# Mutating a minibinder against a YceI family protein

The target is a YceI family protein from Hyphomicrobiales.

Target sequence: MLTSSISIYRLAAAVAVLTAAGAASAAPRPFDVAHAQVAFDVNSIGFGKTHGEFRSVNGRLSLDFDRPQNSRVDFTVATGSIETGSRQLDDYIRKTFLDAGDFPEMRFRSTAVREIDGSHVDVTGDLTLHGVTRPLTVRVSVDATERGQPVRFTAVGVIRRSEFGIRAATPIVADEVAIRVATQAVPGR

Starting binder sequence: MPKFSEAEFRSLARLFIPILRVLVDDASPEQAEKLRRVIRYLERVLDRGEDTEESQDAVEFIRIMLG

Co-folded model of the target and the binder:
Amino acid sequence: MLTSSISIYRLAAAVAVLTAAGAASAAPRPFDVAHAQVAFDVNSIGFGKTHGEFRSVNGRLSLDFDRPQNSRVDFTVATGSIETGSRQLDDYIRKTFLDAGDFPEMRFRSTAVREIDGSHVDVTGDLTLHGVTRPLTVRVSVDATERGQPVRFTAVGVIRRSEFGIRAATPIVADEVAIRVATQAVPGR
Amino acid sequence: MPKFSEAEFRSLARLFIPILRVLVDDASPEQAEKLRRVIRYLERVLDRGEDTEESQDAVEFIRIMLG
Repeated sequence: MLTSSISIYRLAAAVAVLTAAGAASAAPRPFDVAHAQVAFDVNSIGFGKTHGEFRSVNGRLSLDFDRPQNSRVDFTVATGSIETGSRQLDDYIRKTFLDAGDFPEMRFRSTAVREIDGSHVDVTGDLTLHGVTRPLTVRVSVDATERGQPVRFTAVGVIRRSEFGIRAATPIVADEVAIRVATQAVPGR
Repeated sequence: MPKFSEAEFRSLARLFIPILRVLVDDASPEQAEKLRRVIRYLERVLDRGEDTEESQDAVEFIRIMLG
């Protein structure tokens, strides 16, 4: 009786077809970063919170909305582009905190993306800041509005600047730095 | 290179203490305690002669925030 041998071949062929079709439909797509805002907040004893924004931000995104774990994120920020609203404070941060002459860029490159729910993912990646690379996980909120419109992302995270060798003005300036990123993803060609 | 000479550093730290004490008098109880912590820091730096990279950076920060 050869029935079992025929059944094995038919099952293998069906699995191969389904696997190939699934793989073709799940590829990540490239996106460009638009209108990116990278901001930080840090507290100081007696002087309140310092807020700063970086004007020069570039990024590349490879997004898979069906399998978010296949997505990749790469952001680069020019450290010299910091603005706080005070030229004197900007110069101090640029020279003393960031050492922008020696470290003109900071970079975040994702290593893992984990879906939390339909509008939130955790992105873990390597943050290179002040010549030091450390893992950072950010919580990303995804706001997909109308079809054909750019997808909006807001990411929040916290770093400890001492882990990056940035000890300036300790203990007056706090170690924790809150990070916020807001951006749009525009489909790449 | 230090941001201030040793003499400049000590002079700035000494100058900031009475300025901060005036601010303490006008602050809420919570803010006053925070400002007193800054005063105690400067007093410790002066008493111990701690002219380090960190204390140089802290004095420069305080100068910016007070200016």

All structures and outcomes here come from computation, and none has been measured in an experiment.

## 1. D57F

Does D57F strengthen or weaken the complex with the target? It is predicted to weaken it greatly. In the starting design, our first baseline, D57 on helix 3 packs against target T96 and A168, and its backbone hydrogen-bonds to target Y92. The mutant has no reliable pose, perhaps because a phenyl ring is too bulky here.

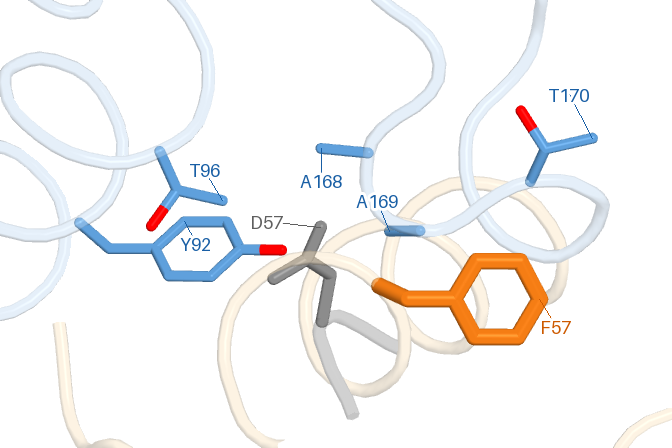
D57F laid onto the baseline pose near target Y92, T96 and A168, with the old side chain gray, the new one orange and target residues blue. The close-ups each come from a single predicted structure, whose polar contacts are dashed; the text counts only contacts that most of the models share.

## 2. V38N+F61K

Would you expect V38N+F61K to push affinity up or down? Far down, by prediction. V38 on helix 2 rests against target I45 and I172, while F61 on helix 3 meets target S44, Y92, I172 and V173. The mutant cannot be placed with confidence. Polar and charged groups probably suit this largely hydrophobic surface poorly, though neither mutation can be singled out.

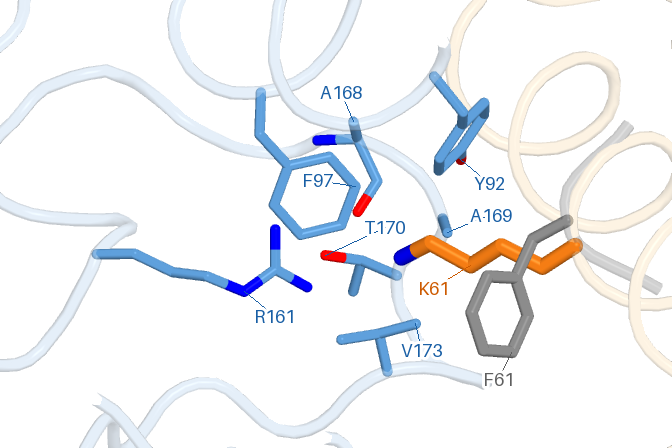
F61K overlaid on the baseline pose, with target Y92, A169 and V173.

## 3. K34E

What happens to affinity when K34E is introduced? Predicted affinity rises. K34 on helix 2 only grazes target I45 and G46, whereas E34 packs against I45 and hydrogen-bonds to the G46 backbone. A carboxylate can accept a hydrogen bond from a backbone NH, which lysine cannot, and this may explain the gain. The K34E mutant becomes the baseline.

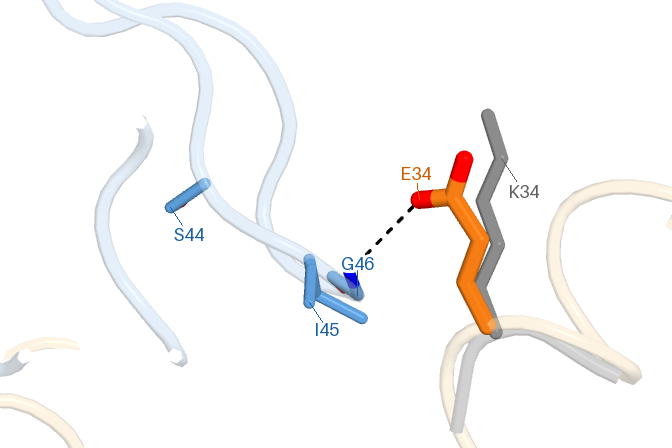
K34E beside target S44, I45 and G46.

## 4. M65K

How does M65K affect the bound state? The modelled bound state is strongly destabilised. M65 on helix 3 lies against target F47, and with lysine there, no dependable arrangement emerges. The chains are similar in length, so the likely trouble is the cost of burying a charge.

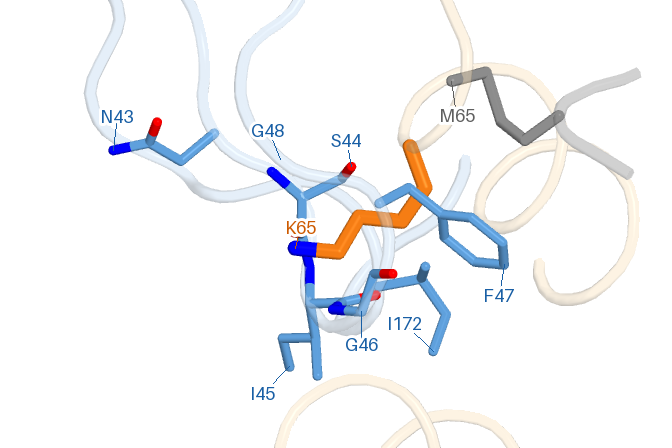
M65K set on the baseline pose, near target S44, F47 and I172.

## 5. E34Y

Does E34Y strengthen or weaken the complex? It weakens the predicted complex sharply. E34 contacts target I45 and hydrogen-bonds to the backbone of target G46; the mutant's position is uncertain. Lysine allows a defined complex without that bond, so the rigid, bulky ring may be a problem in itself.

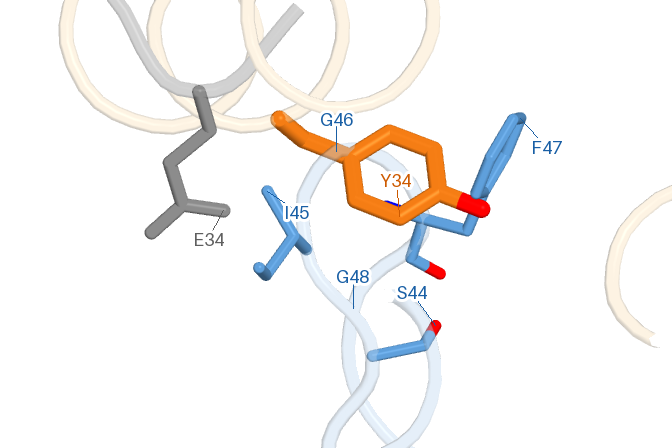
E34Y superimposed on the baseline pose, beside target I45, G46 and F47.

## 6. V38L

Which way does V38L push affinity? Neither way, the prediction suggests. The longer L38 keeps target I172 but exchanges target I45 for F47. Binder F61 also gains F47, while binder E34 loses its packing on I45. The gains and losses seem to cancel, and the baseline keeps V38.

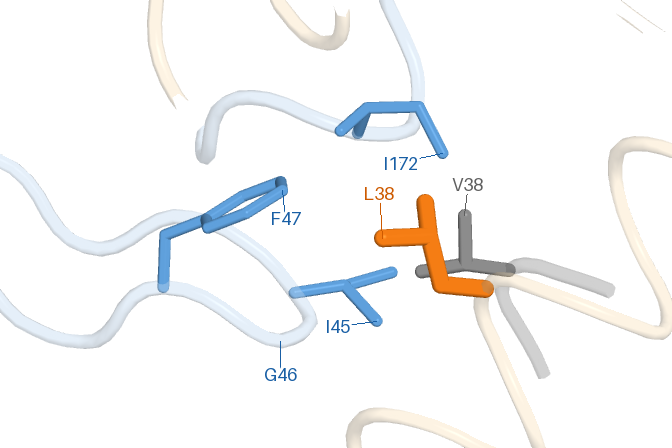
V38L among target I45, F47 and I172.

## 7. F61L

What happens to affinity with F61L? Computed affinity falls steeply. F61 spans target S44, Y92, I172 and V173, linking a strand, a helix and a loop. With leucine, the model finds no convincing fit. Hydrophobicity alone appears insufficient: the site probably needs the reach and flat face of a ring.

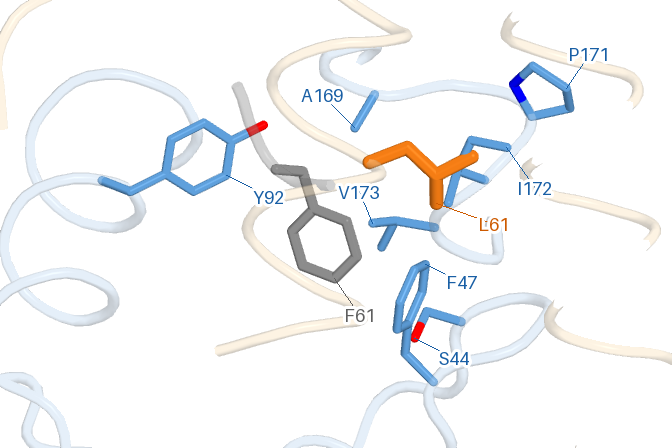
F61L laid onto the baseline pose, with target S44, Y92, I172 and V173.

## 8. Y41K+I62V

How would you describe the effect of Y41K+I62V on the bound state? It is predicted to be severely destabilised. Y41 on helix 2 covers target P171 and I172, and I62 on helix 3 touches target F47 and I172. The mutant's contacts cannot be trusted. Exchanging a ring for a charge or shortening isoleucine could each loosen the packing around target I172.

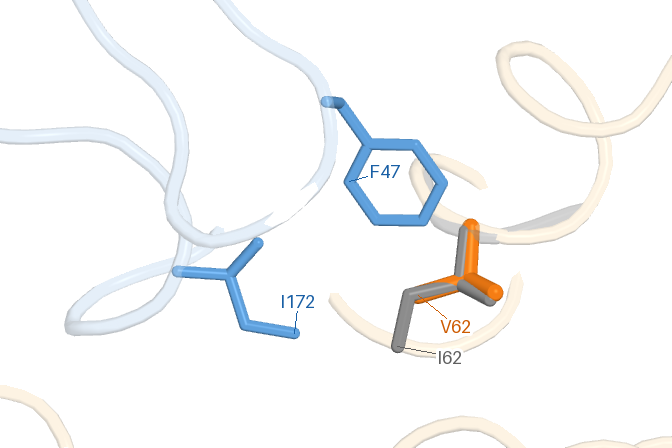
I62V next to target F47 and I172.

## 9. A58M

Does A58M strengthen or weaken the complex? In the model, it weakens it. A58 on helix 3 touches target A169, and M58 extends to target T170 and I172 as well. Binder F61 gains target A169, and binder M65 gains target L89.

However, binder Q31 loses its hydrogen bond to the target G46 backbone, binder Y41 loses target I172, and binder D57 loses target A168. The larger side chain seems to win contacts by displacing its neighbours, so A58 stays.

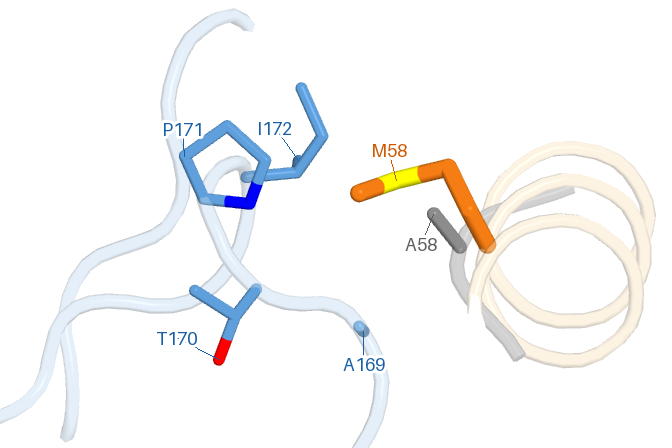
A58M against target A169, T170, P171 and I172.

## 10. E60D+M65L

Do you think E60D+M65L moves affinity up or down? Predicted affinity goes far down. On helix 3, E60 packs against target Y92 and M65 against target F47. Both mutations look conservative, yet the mutant has no well-defined binding mode. Each shortens a side chain, so lost reach is plausible, but their effects cannot be separated.

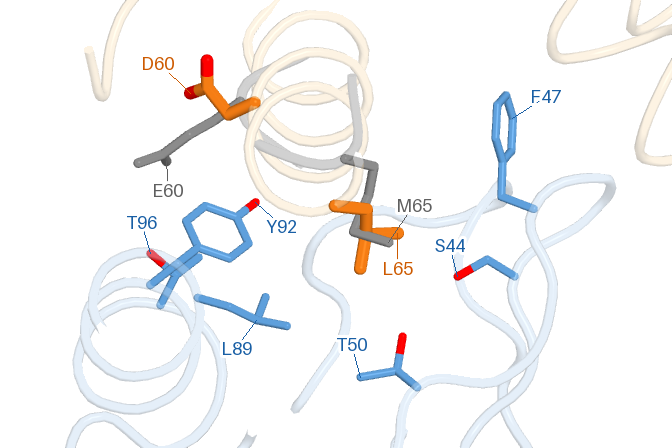
M65L and E60D, with target F47, L89 and Y92.

## 11. Y41R+A58G

What happens to affinity when Y41R+A58G is introduced? It is expected to drop heavily. Binder Y41 lies on target P171 and I172, and binder A58 on target A169; where the mutant sits is unclear. Arginine brings charge to a nonpolar patch, while glycine removes a methyl group and tends to loosen helices. Either could be responsible.

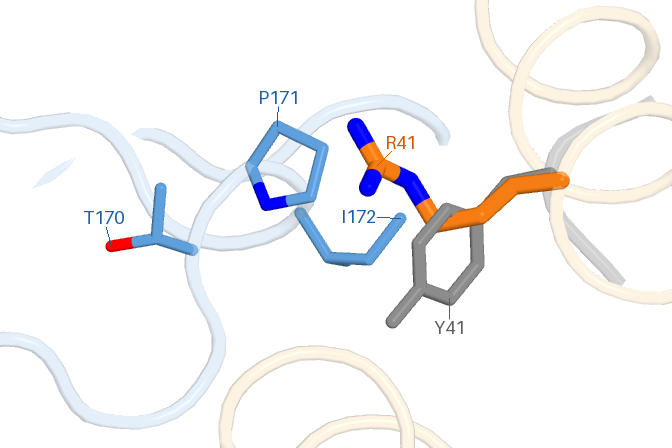
Y41R overlaid on the baseline pose, near target T170, P171 and I172.

## 12. F61L+L66Y

What does F61L+L66Y do to the bound state? The computed bound state is greatly destabilised. Binder F61 contacts target S44, Y92, I172 and V173, and L66 at the end of helix 3 contacts target F47. No credible pose results. F61L does this alone, so we learn only that L66Y does not rescue it.

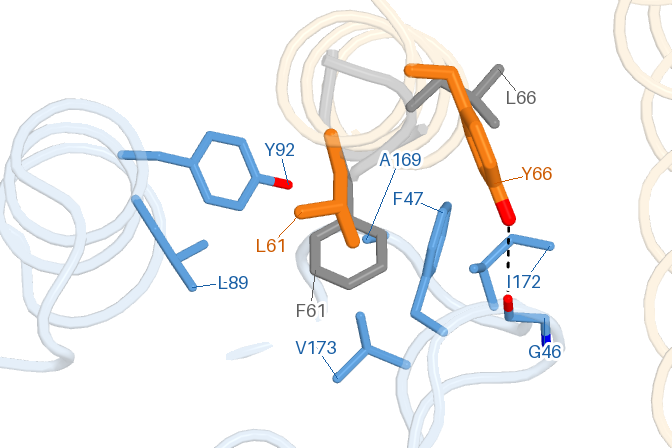
F61L and L66Y, with target F47, Y92, I172 and V173.

## 13. E60T

Does E60T strengthen or weaken the complex? The predicted complex is weaker. T60 packs against target Y92, as E60 does. Binder F61 gains target A169, but binder K3 loses its hydrogen bond to target T96. These small shifts do not clearly explain the result; threonine's shorter reach and poorer helix propensity may contribute.

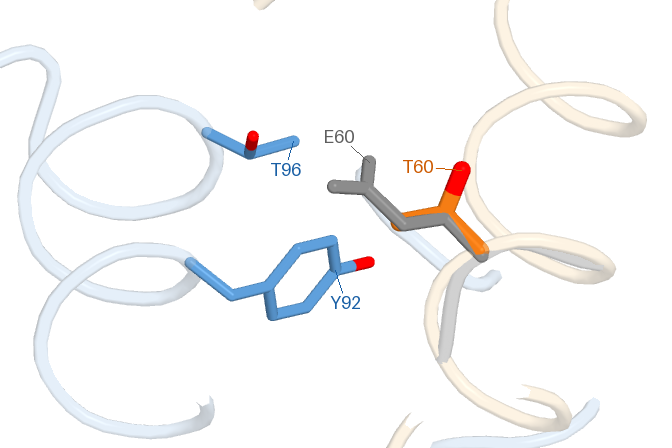
E60T beside target Y92 and T96.

## 14. Y41F+M65P

Would you say Y41F+M65P pushes affinity up or down? Steeply down, according to the model. Binder Y41 packs on target P171 and I172, and binder M65 on target F47, but the mutant yields no trustworthy complex. Phenylalanine keeps the ring, whereas proline disrupts helical hydrogen bonding. M65P is therefore the likelier cause, though it is not tested alone.

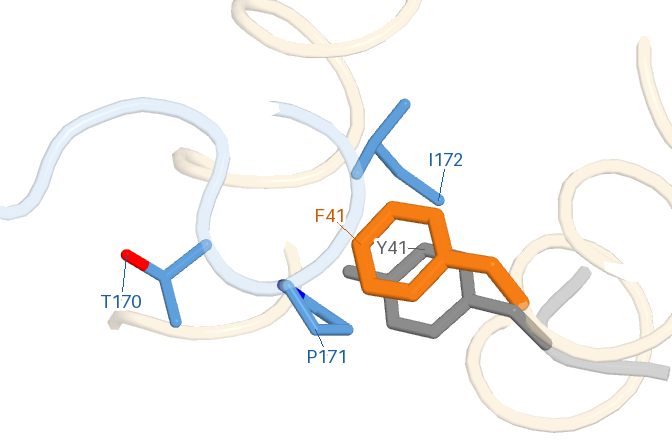
Y41F set on the baseline pose, with target T170, P171 and I172.

## 15. R37Q+D57S

What happens to affinity with R37Q+D57S? Predicted affinity rises greatly. Q37 on helix 2 packs against target I45, as R37 does. S57 keeps the backbone hydrogen bond to target Y92 and the contact with target A168, gives up target T96, and adds a hydrogen bond to the target A169 backbone. Binder E54 now packs on target R167, while binder K3 loses its bond to T96.

A small hydroxyl side chain may fit this loop better than aspartate, consistent with the bulky D57F faring poorly. Still, the two mutations arrive together and neither can take the credit alone. This mutant becomes the baseline.

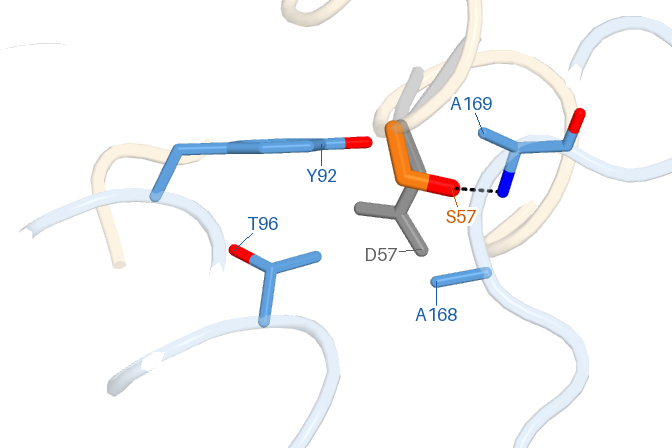
D57S among target Y92, T96, A168 and A169.

## 16. M65F

How would you characterise the impact of M65F on the bound state? The modelled bound state is destabilised. F65 packs on target F47, just as M65 does, so the contacts leave the loss unexplained. A flexible, uncharged chain may settle here more easily than a rigid ring. The baseline keeps M65.

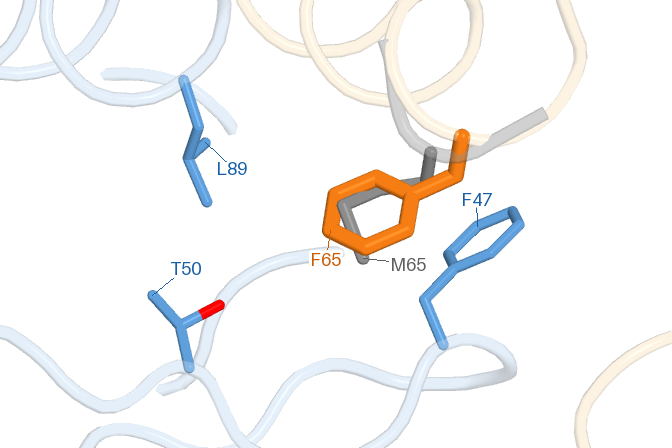
M65F near target F47, T50 and L89.

## What this target wants from a binder

The best design carries K34E, R37Q and D57S. It is predicted to bind far better than the starting design, with a confidently modelled interface.

Final binder sequence: MPKFSEAEFRSLARLFIPILRVLVDDASPEQAEELRQVIRYLERVLDRGEDTEESQSAVEFIRIMLG

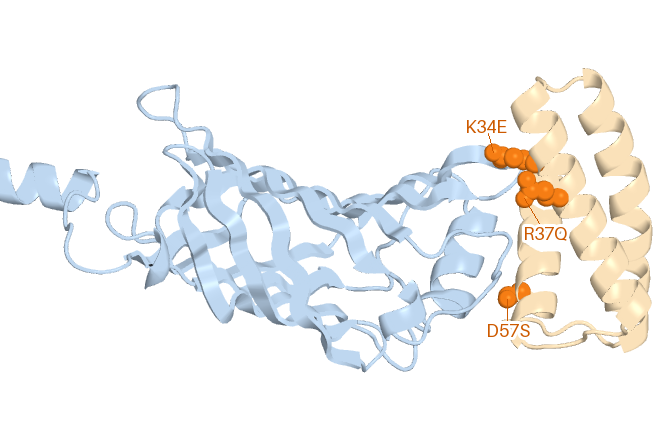
The final complex, with the target pale blue, the binder pale orange and the side chains that differ from the start as orange spheres.

The predictions favor a hydrophobic centre on helices 2 and 3. Binder F61 bridges target S44, F47, Y92, I172 and V173, and appears to need its ring. Target F47 is also covered by binder L20, V38, I62, M65 and L66. Methionine is the best residue tried at binder position 65, while position 38 accepts valine or leucine. Binder Y41 covers target P171 and I172, though it is never mutated alone, and binder I64, never varied, meets target Q88, L89 and Y92.

Around this centre, the predictions favor polar side chains that reach the target's loop backbone: binder Q31 and E34 at target G46, and a small S57 at target A169, tested only alongside Q37. They also favor a compact alanine at binder position 58 and glutamate over threonine at position 60, against target Y92.

They argue against charge in the hydrophobic centre, rings at binder positions 34, 57 and 65, and probably proline in helix 3. Extra bulk is also best avoided where, as with A58M, the new contacts come at the expense of existing ones.